The target is a putative Se/S carrier protein-like domain-containing protein from Tissierellia: MDYKHYICVFKSKNMAVYMLTILERLGHKNFQLISTPCGIKAGCSYSIKFSNMRYFTIIEREAIKIGAEIEGVYLAERRNGRRIIKKVII

The starting binder is a nanobody (VHH) of 116 residues: QLQLVESGGGLVQAGGSLRLSCTASGSTANMGWFRQGPGKEREFVAYIFFSKGKIYYADSVKGRFTISRDNAKNTLYLQMNSLKSEDTAVYYCAARQLGLGPRLVWGKGTRVTVSS

The predicted pose of the binder on its target:
């Protein structure tokens, strides 16, 4: 199945869960918690998935307010059975 | 790489005003101010996202503090009016360096003391 989405990865292991709670409480519906893909970060961690980079400003704003550190943002894409994960330059 | 130098802190009486400055040594994508009061966690104060000029304030400072930028001097300002004892803190400048990822760089801080 083809897909394209973005993944926001936090430095702290627990931050994605906390951030999603905040985003949902504020009424934002464009964010999903996922397990961080192994190609990005080893171990058991969580990240925030979203469909378009225009939503990243919302994450960055709320991260600044709570002192959350963002490690990076990645583009995850699957086309014709091929999977690509690339870091977005920001 | 990126260095942030704050100035303008000091002692001021409640109801008074202070202006903080932060000069950046290079290009930034966004900048803002945080503070840490005695026995408290560091908290957000005000922030500018330069690409669209969006400005955000903490609820506790809205209407009293104004953040602004002098692009030519690469300097961020925080005008603090109607100061309260609750505003006593070390104020930190923070910025994200353009093109080098989401990590914030922090200044050393400038102390603001509001006496009653």
């Amino acid at each position: 199945m083809d897909y394209k989405h973005y993944i926001c990865v936090f430095k702290s292991k627990n931050m994605a869960v906390y951030m999603l709670t905040i985003l949902e409480r504020l009424g934002h519906k464009n964010f999903q918690l996922i397990s961080t893909p192994c190609g990005i970060k080893a171990g058991c961690s969580y990240s925030i998935k979203f469909s378009n980079m225009r939503y990243f400003t919302i994450i960055e704003r709320e991260a600044i307010k709570i002192g959350a550190e963002i490690e990076g943002v990645y583009l995850a894409e699957r086309r014709n059975g091929r999977r690509i994960i690339k870091k977005v330059i920001i | 790489q990126l260095q942030l130098v704050e100035s303008g802190g000091g002692l001021v009486q409640a109801g008074g005003s202070l202006r903080l400055s932060c000069t950046a040594s290079g290009s930034t994508a966004n900048m803002g101010w945080f503070r840490q009061g005695p026995g408290k966690e560091r908290e957000f104060v005000a922030y500018i996202f330069f690409s669209k000029g969006k400005i955000y304030y903490a609820d506790s400072v809205k209407g009293r503090f104004t953040i602004s930028r002098d692009n030519a001097k690469n300097t961020l300002y925080l005008q603090m009016n109607s100061l309260k004892s609750e505003d006593t803190a070390v104020y930190y400048c923070a910025a994200r360096q353009l093109g080098l990822g989401p990590r914030l760089v922090w200044g050393k801080g400038t102390r603001v003391t509001v006496s009653s």

The site spans a helical face of the target (F56, E60, R61, I64, K65), a strand (E71, G72, V73) and loop residues K11, E69, I70, I89 and I90. Numbering is sequential along each chain, with no antibody scheme applied. Nothing here has been assayed, and all structures and effects on binding are a model's predictions.

At the start, binder residues F34, F44, Y47 and F49 gather around target I64, and binder Y56 rests against target R61. Binder N30 and R96 both engage target E60, while the binder's CDR3 loop reaches the target's C-terminal I90. Each variant is made from the baseline, the best design so far, and compared with it.

P102V is predicted to make the binder bind the target worse. In the baseline, this CDR3 proline nestles against target I70, G72 and I90, whereas the valine variant cannot be placed on the target with confidence. Valine is similar in size and also nonpolar, so the loss may lie in the ring's shape or its restraint of the backbone.

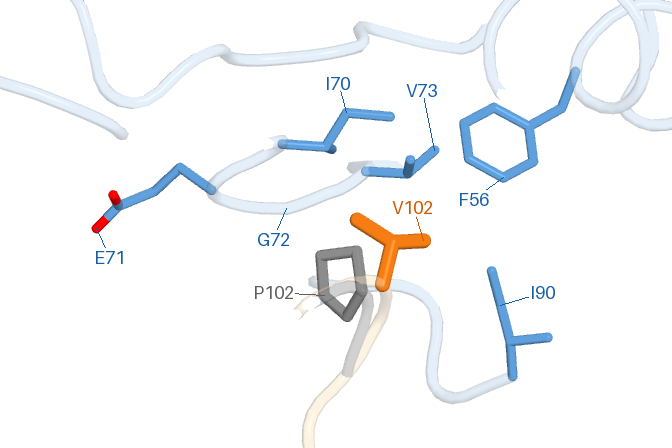
P102V near target F56, I70 to V73 and I90, with the old side chain gray, the new one orange and target residues blue. Throughout, dashed lines are the polar contacts of just the one model drawn; some don't hold up in repeat predictions, and the text doesn't count them.

In the presence of P102F, predicted binding appears diminished. Phenylalanine offers more nonpolar surface to the patch formed by target I70, G72 and I90, yet no reliable bound arrangement emerges. Hydrophobicity alone seems unable to stand in for proline here.

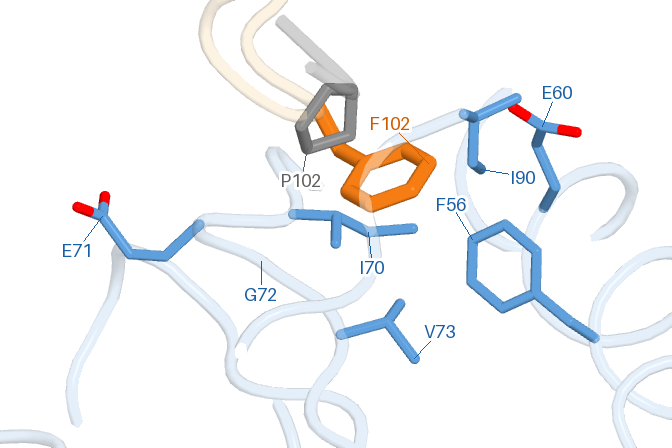
P102F among target F56, E60, I70 to V73 and I90.

N30Y weakens modelled binding. The CDR1 asparagine donates a hydrogen bond to target E60, and with tyrosine the binder's placement becomes uncertain. A long aromatic side chain may fit poorly where a short amide reaches the carboxylate. The starting design remains the baseline.

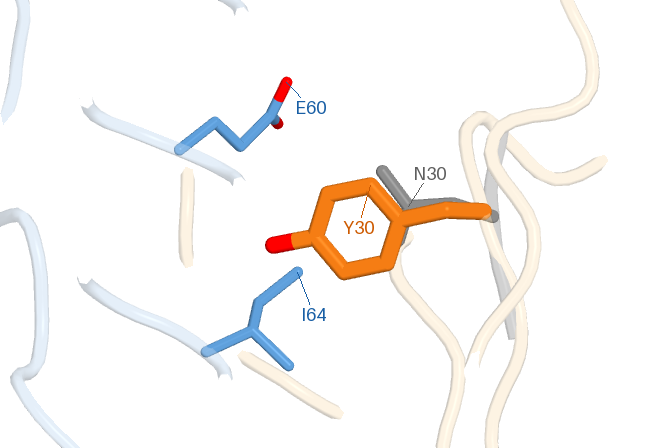
N30Y beside target E60 and I64.

Relative to the baseline, K52D is predicted to favor complex formation strongly. Neither residue at this CDR2 position makes a lasting target contact. Elsewhere, binder R96 now lies against target E60, and binder G99 gains a backbone-to-backbone hydrogen bond with target I90. Reversing the charge may suit the approach to the target's basic R61 and K65, though no direct contact shows this. K52D is carried forward.

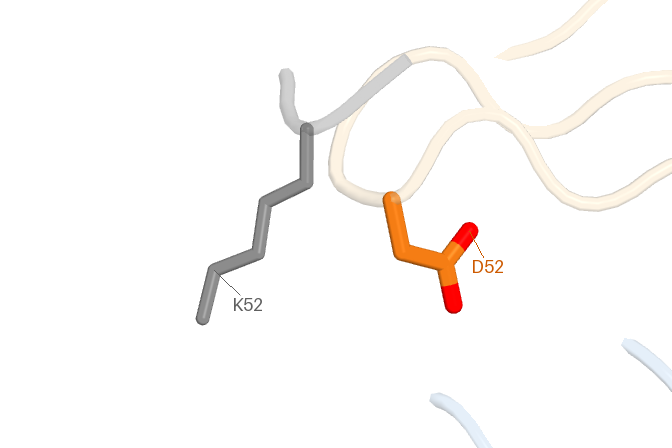
K52D, with no target residue close enough to be drawn.

Computed binding improves after A29T. This CDR1 position has no persistent contact with the target before or after. However, target R61 gains a salt bridge with binder D52 and a hydrogen bond with binder Y56, while binder R96 loses its packing against target E60. The effect is presumably indirect, perhaps through the branched threonine adjusting how the loops sit. The baseline becomes A29T/K52D.

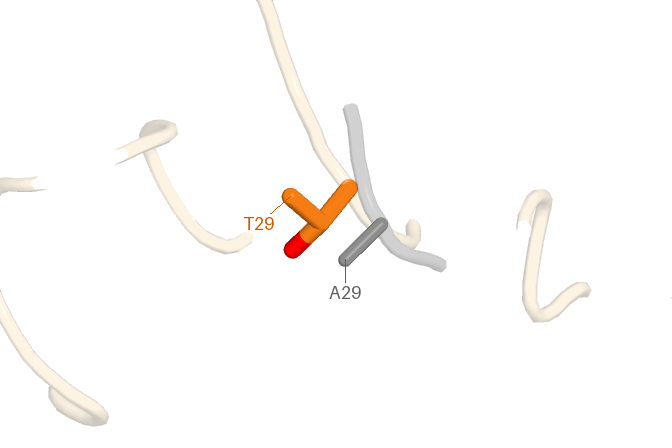
A29T, with no target residue within drawing range.

N30D is expected to make the binder bind far worse. The asparagine's hydrogen bond to target E60 gives way to a complex too uncertain to interpret. Aspartate has almost the same shape, but it lacks the amide donor and would set a negative charge beside the glutamate, a likely source of repulsion.

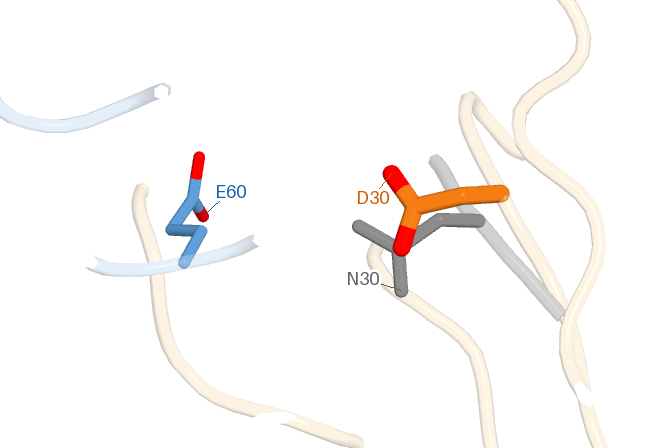
N30D next to target E60.

With D52S, modelled binding appears greatly diminished. Serine holds no steady contact in place of the salt bridge to target R61, and binder Y56 loses both its hydrogen bond and its packing with that arginine. This suggests that the acid at position 52 is valuable in itself, beyond the removal of the original lysine.

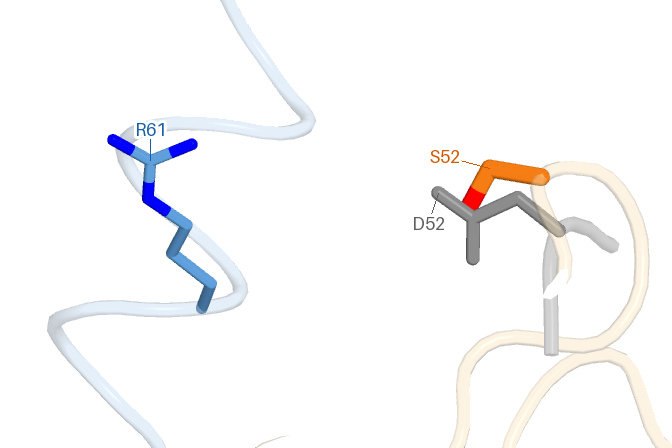
D52S and target R61.

G99S leaves predicted binding essentially unchanged. Glycine and serine alike only graze target I89 and I90 from CDR3. Binder P102 picks up contact with target F56, and binder R103 a hydrogen bond to the backbone of target E71, but these bring no clear net benefit. The baseline keeps G99.

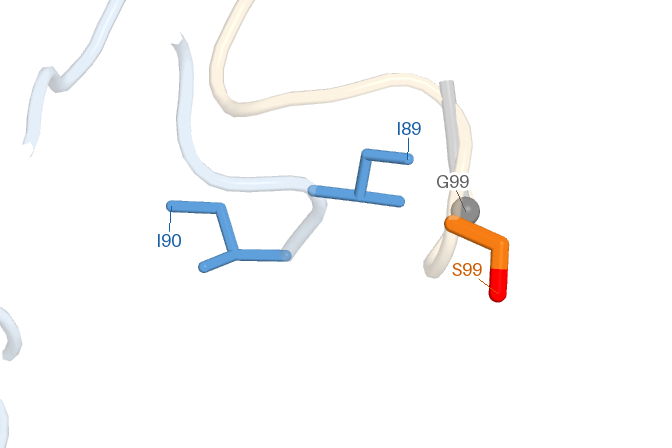
G99S alongside target I89 and I90.

Compared with the baseline, K54A seems to favor complex formation in the model. Both side chains at this CDR2 position merely brush target R61, so the contacts do not explain the gain. One plausible reading is that removing a positive charge near the arginine eases repulsion. The baseline becomes A29T/K52D/K54A.

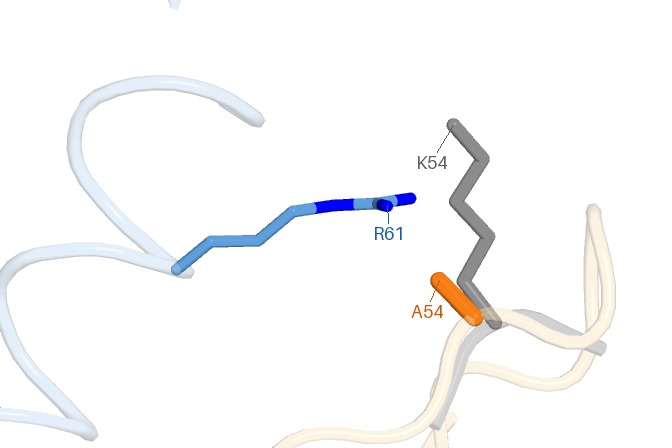
K54A near target R61.

Predicted binding is sharply reduced after F49M. The phenylalanine, at the start of CDR2, lies across target E60, R61 and I64, while methionine reaches only E60. Target R61 also loses its salt bridge with binder D52 and its hydrogen bond with binder Y56, and binder R103 no longer rests on target E71. A broad, rigid ring may brace the interface in a way that a flexible chain cannot.

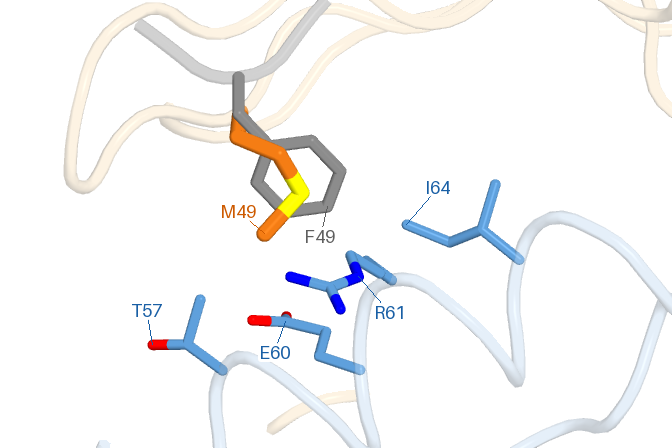
F49M with target T57, E60, R61 and I64.

F49N makes the binder bind far worse, according to the model. No dependable binding geometry replaces the ring's contacts with target E60, R61 and I64. Asparagine is probably too short and polar to cover the isoleucine and the aliphatic stems of the two charged residues.

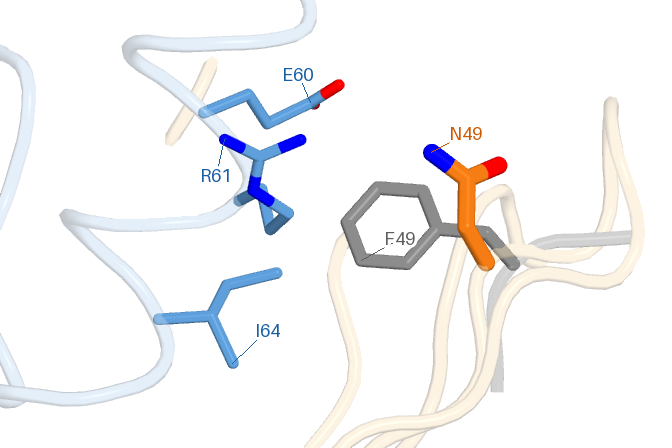
F49N facing target E60, R61 and I64.

In the presence of R96M, computed binding appears much diminished. This CDR3 arginine forms a salt bridge with target E60, lies against target I90 and hydrogen-bonds to its backbone, tying two parts of the site together. The variant has no well-defined position on the target. Methionine keeps much of the length but none of the charge or donor groups, which likely accounts for the drop.

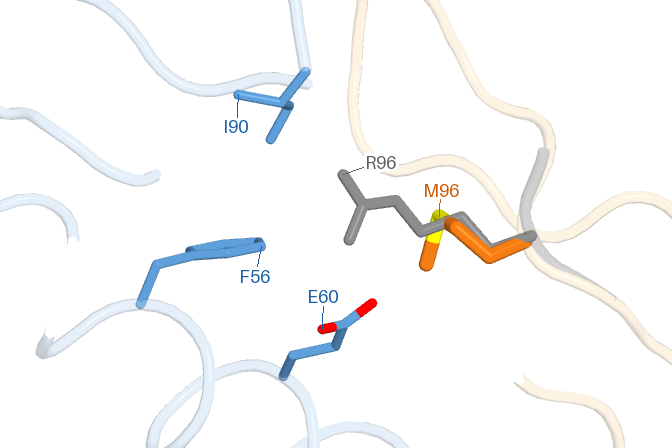
R96M laid onto the baseline's pose, with target F56, E60 and I90.

N30Y, now made on A29T/K52D/K54A, greatly weakens predicted binding. This time the contacts can be read: tyrosine keeps a hydrogen bond to target E60 and presses against E60 and I64, and binder Y47 gains a hydrogen bond to the backbone of target R61. In exchange, binder F44, R96 and P102 lose their packing on target I64, I90 and G72, respectively. The larger residue seems to win local contacts by unsettling the wider fit.

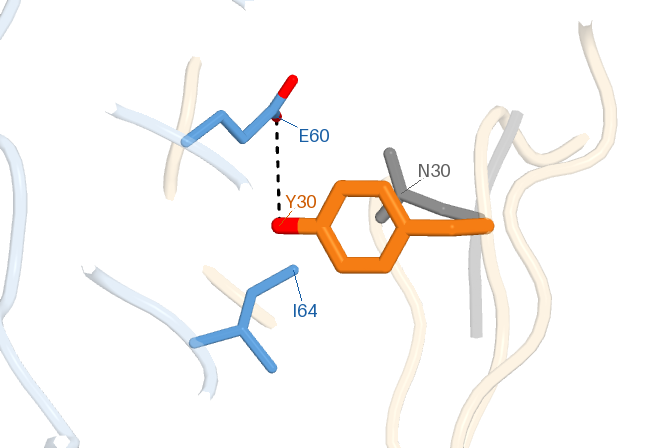
N30Y in the A29T/K52D/K54A background, with target E60 and I64.

Relative to the baseline, N30G is predicted to disfavor complex formation strongly. Glycine gives up the hydrogen bond to target E60 and makes no stable contact of its own. Binder R103 is no longer close to the like-charged target K11, but any relief is insufficient. Avoiding bulk is apparently only part of the requirement at position 30, and the amide itself seems to matter.

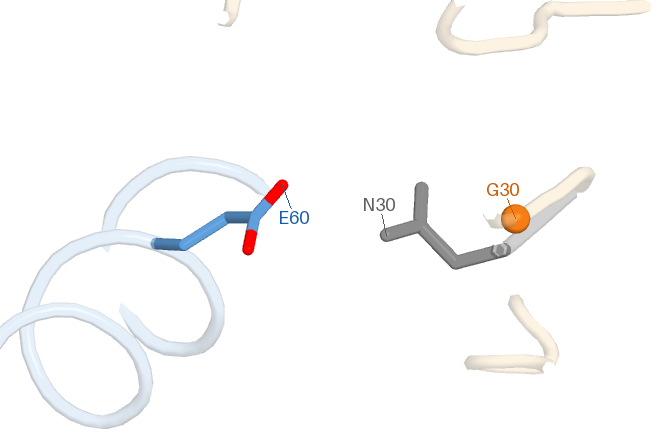
N30G opposite target E60.

Modelled binding falls steeply after R96Y. The arginine's links to target E60 and I90 have no trustworthy counterpart, as the variant's docking is unresolved. Tyrosine can donate a hydrogen bond, but its stiff, neutral ring cannot form a salt bridge and is unlikely to serve both partners.

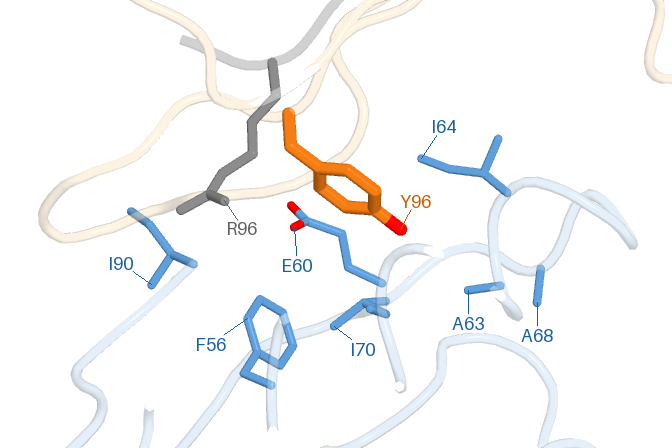
R96Y amid target F56, E60, A63, I64, A68, I70 and I90.

R96H is predicted to make the binder bind far worse. Again the model cannot settle on a bound arrangement. Histidine is shorter than arginine and mostly uncharged at neutral pH. Together with methionine and tyrosine, it suggests that bridging target E60 and I90 takes reach, positive charge and hydrogen-bond donors in one side chain.

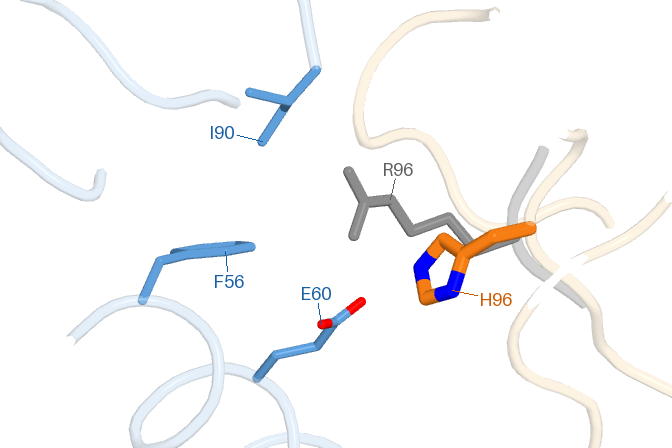
R96H laid onto the baseline's pose, near target F56, E60 and I90.

With Y47G, predicted binding appears severely diminished. The tyrosine, on the strand leading into CDR2, covers part of target I64, and without it the binder's orientation is in doubt. Glycine probably leaves a gap in the aromatic cluster and may also loosen the binder's own strand.

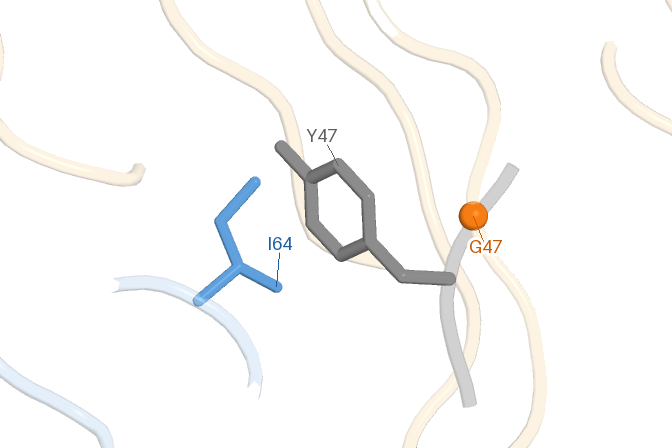
Y47G beside target I64.

G101S markedly weakens computed binding. The CDR3 glycine has only glancing contact with target I90, while serine instead skims target E71 and K87. Such light contacts do not explain so large a loss. The loop may need a backbone conformation next to P102 that glycine adopts most easily.

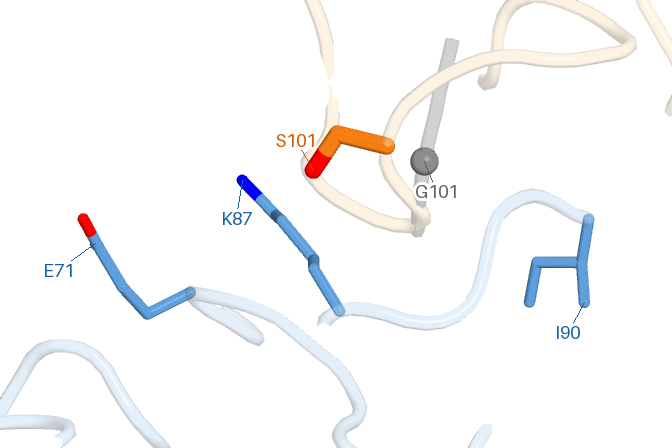
G101S with target E71, K87 and I90.

Against the baseline, Y56W is expected to disfavor complex formation strongly. Tryptophan, just past CDR2, still lies on target R61 and K65, but the tyrosine's hydrogen bond to R61 is gone. Binder R103 also leaves both target E71 and the like-charged K11. The missing hydroxyl, the larger ring or both may be responsible.

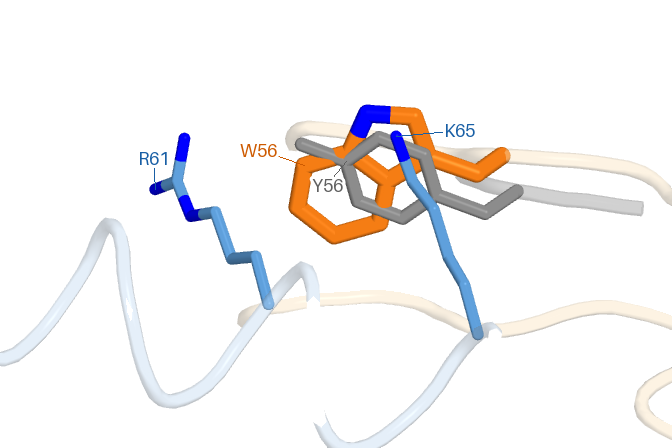
Y56W against target R61 and K65.

The best design overall is A29T/K52D/K54A, which has a confidently modelled interface and is predicted to bind far better than the start. Its sequence is: QLQLVESGGGLVQAGGSLRLSCTASGSTTNMGWFRQGPGKEREFVAYIFFSDGAIYYADSVKGRFTISRDNAKNTLYLQMNSLKSEDTAVYYCAARQLGLGPRLVWGKGTRVTVSS

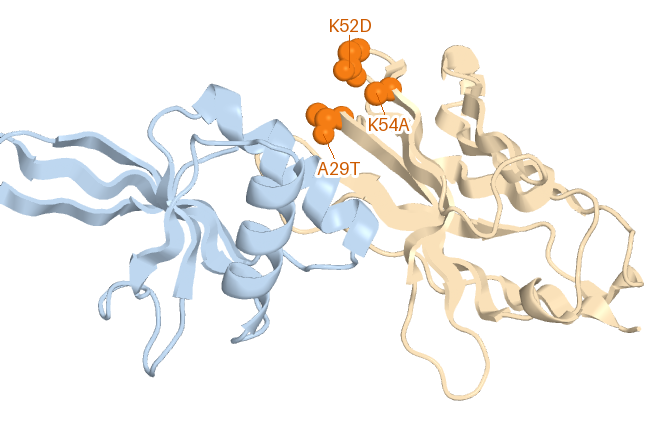
The whole final complex, with the target pale blue, the binder pale orange and the side chains of A29T/K52D/K54A as orange spheres.

The predictions favor a binder that covers the target helix with aromatic rings and answers its charges individually. Binder F44, Y47 and F49 enclose target I64, with F49 also spanning target E60 and R61. Target E60 is best served by a compact neutral donor, binder N30, and by binder R96, which also reaches target I90. Around target R61, the preferred binder residues are an acid at 52, alanine over lysine at 54, and tyrosine at 56 for both packing and a hydrogen bond. Threonine at binder position 29 appears to help indirectly.

In CDR3, the predictions favor keeping G101 and P102, with the proline seated on target I70, G72 and I90. Binder G99 holds target I90 through its backbone, and serine is tolerated there. The replacements to avoid are those that put lysine near target R61, an acid, a bulky ring or glycine at position 30, or tryptophan at 56, and those that remove the rings at 47 and 49 or the arginine at 96.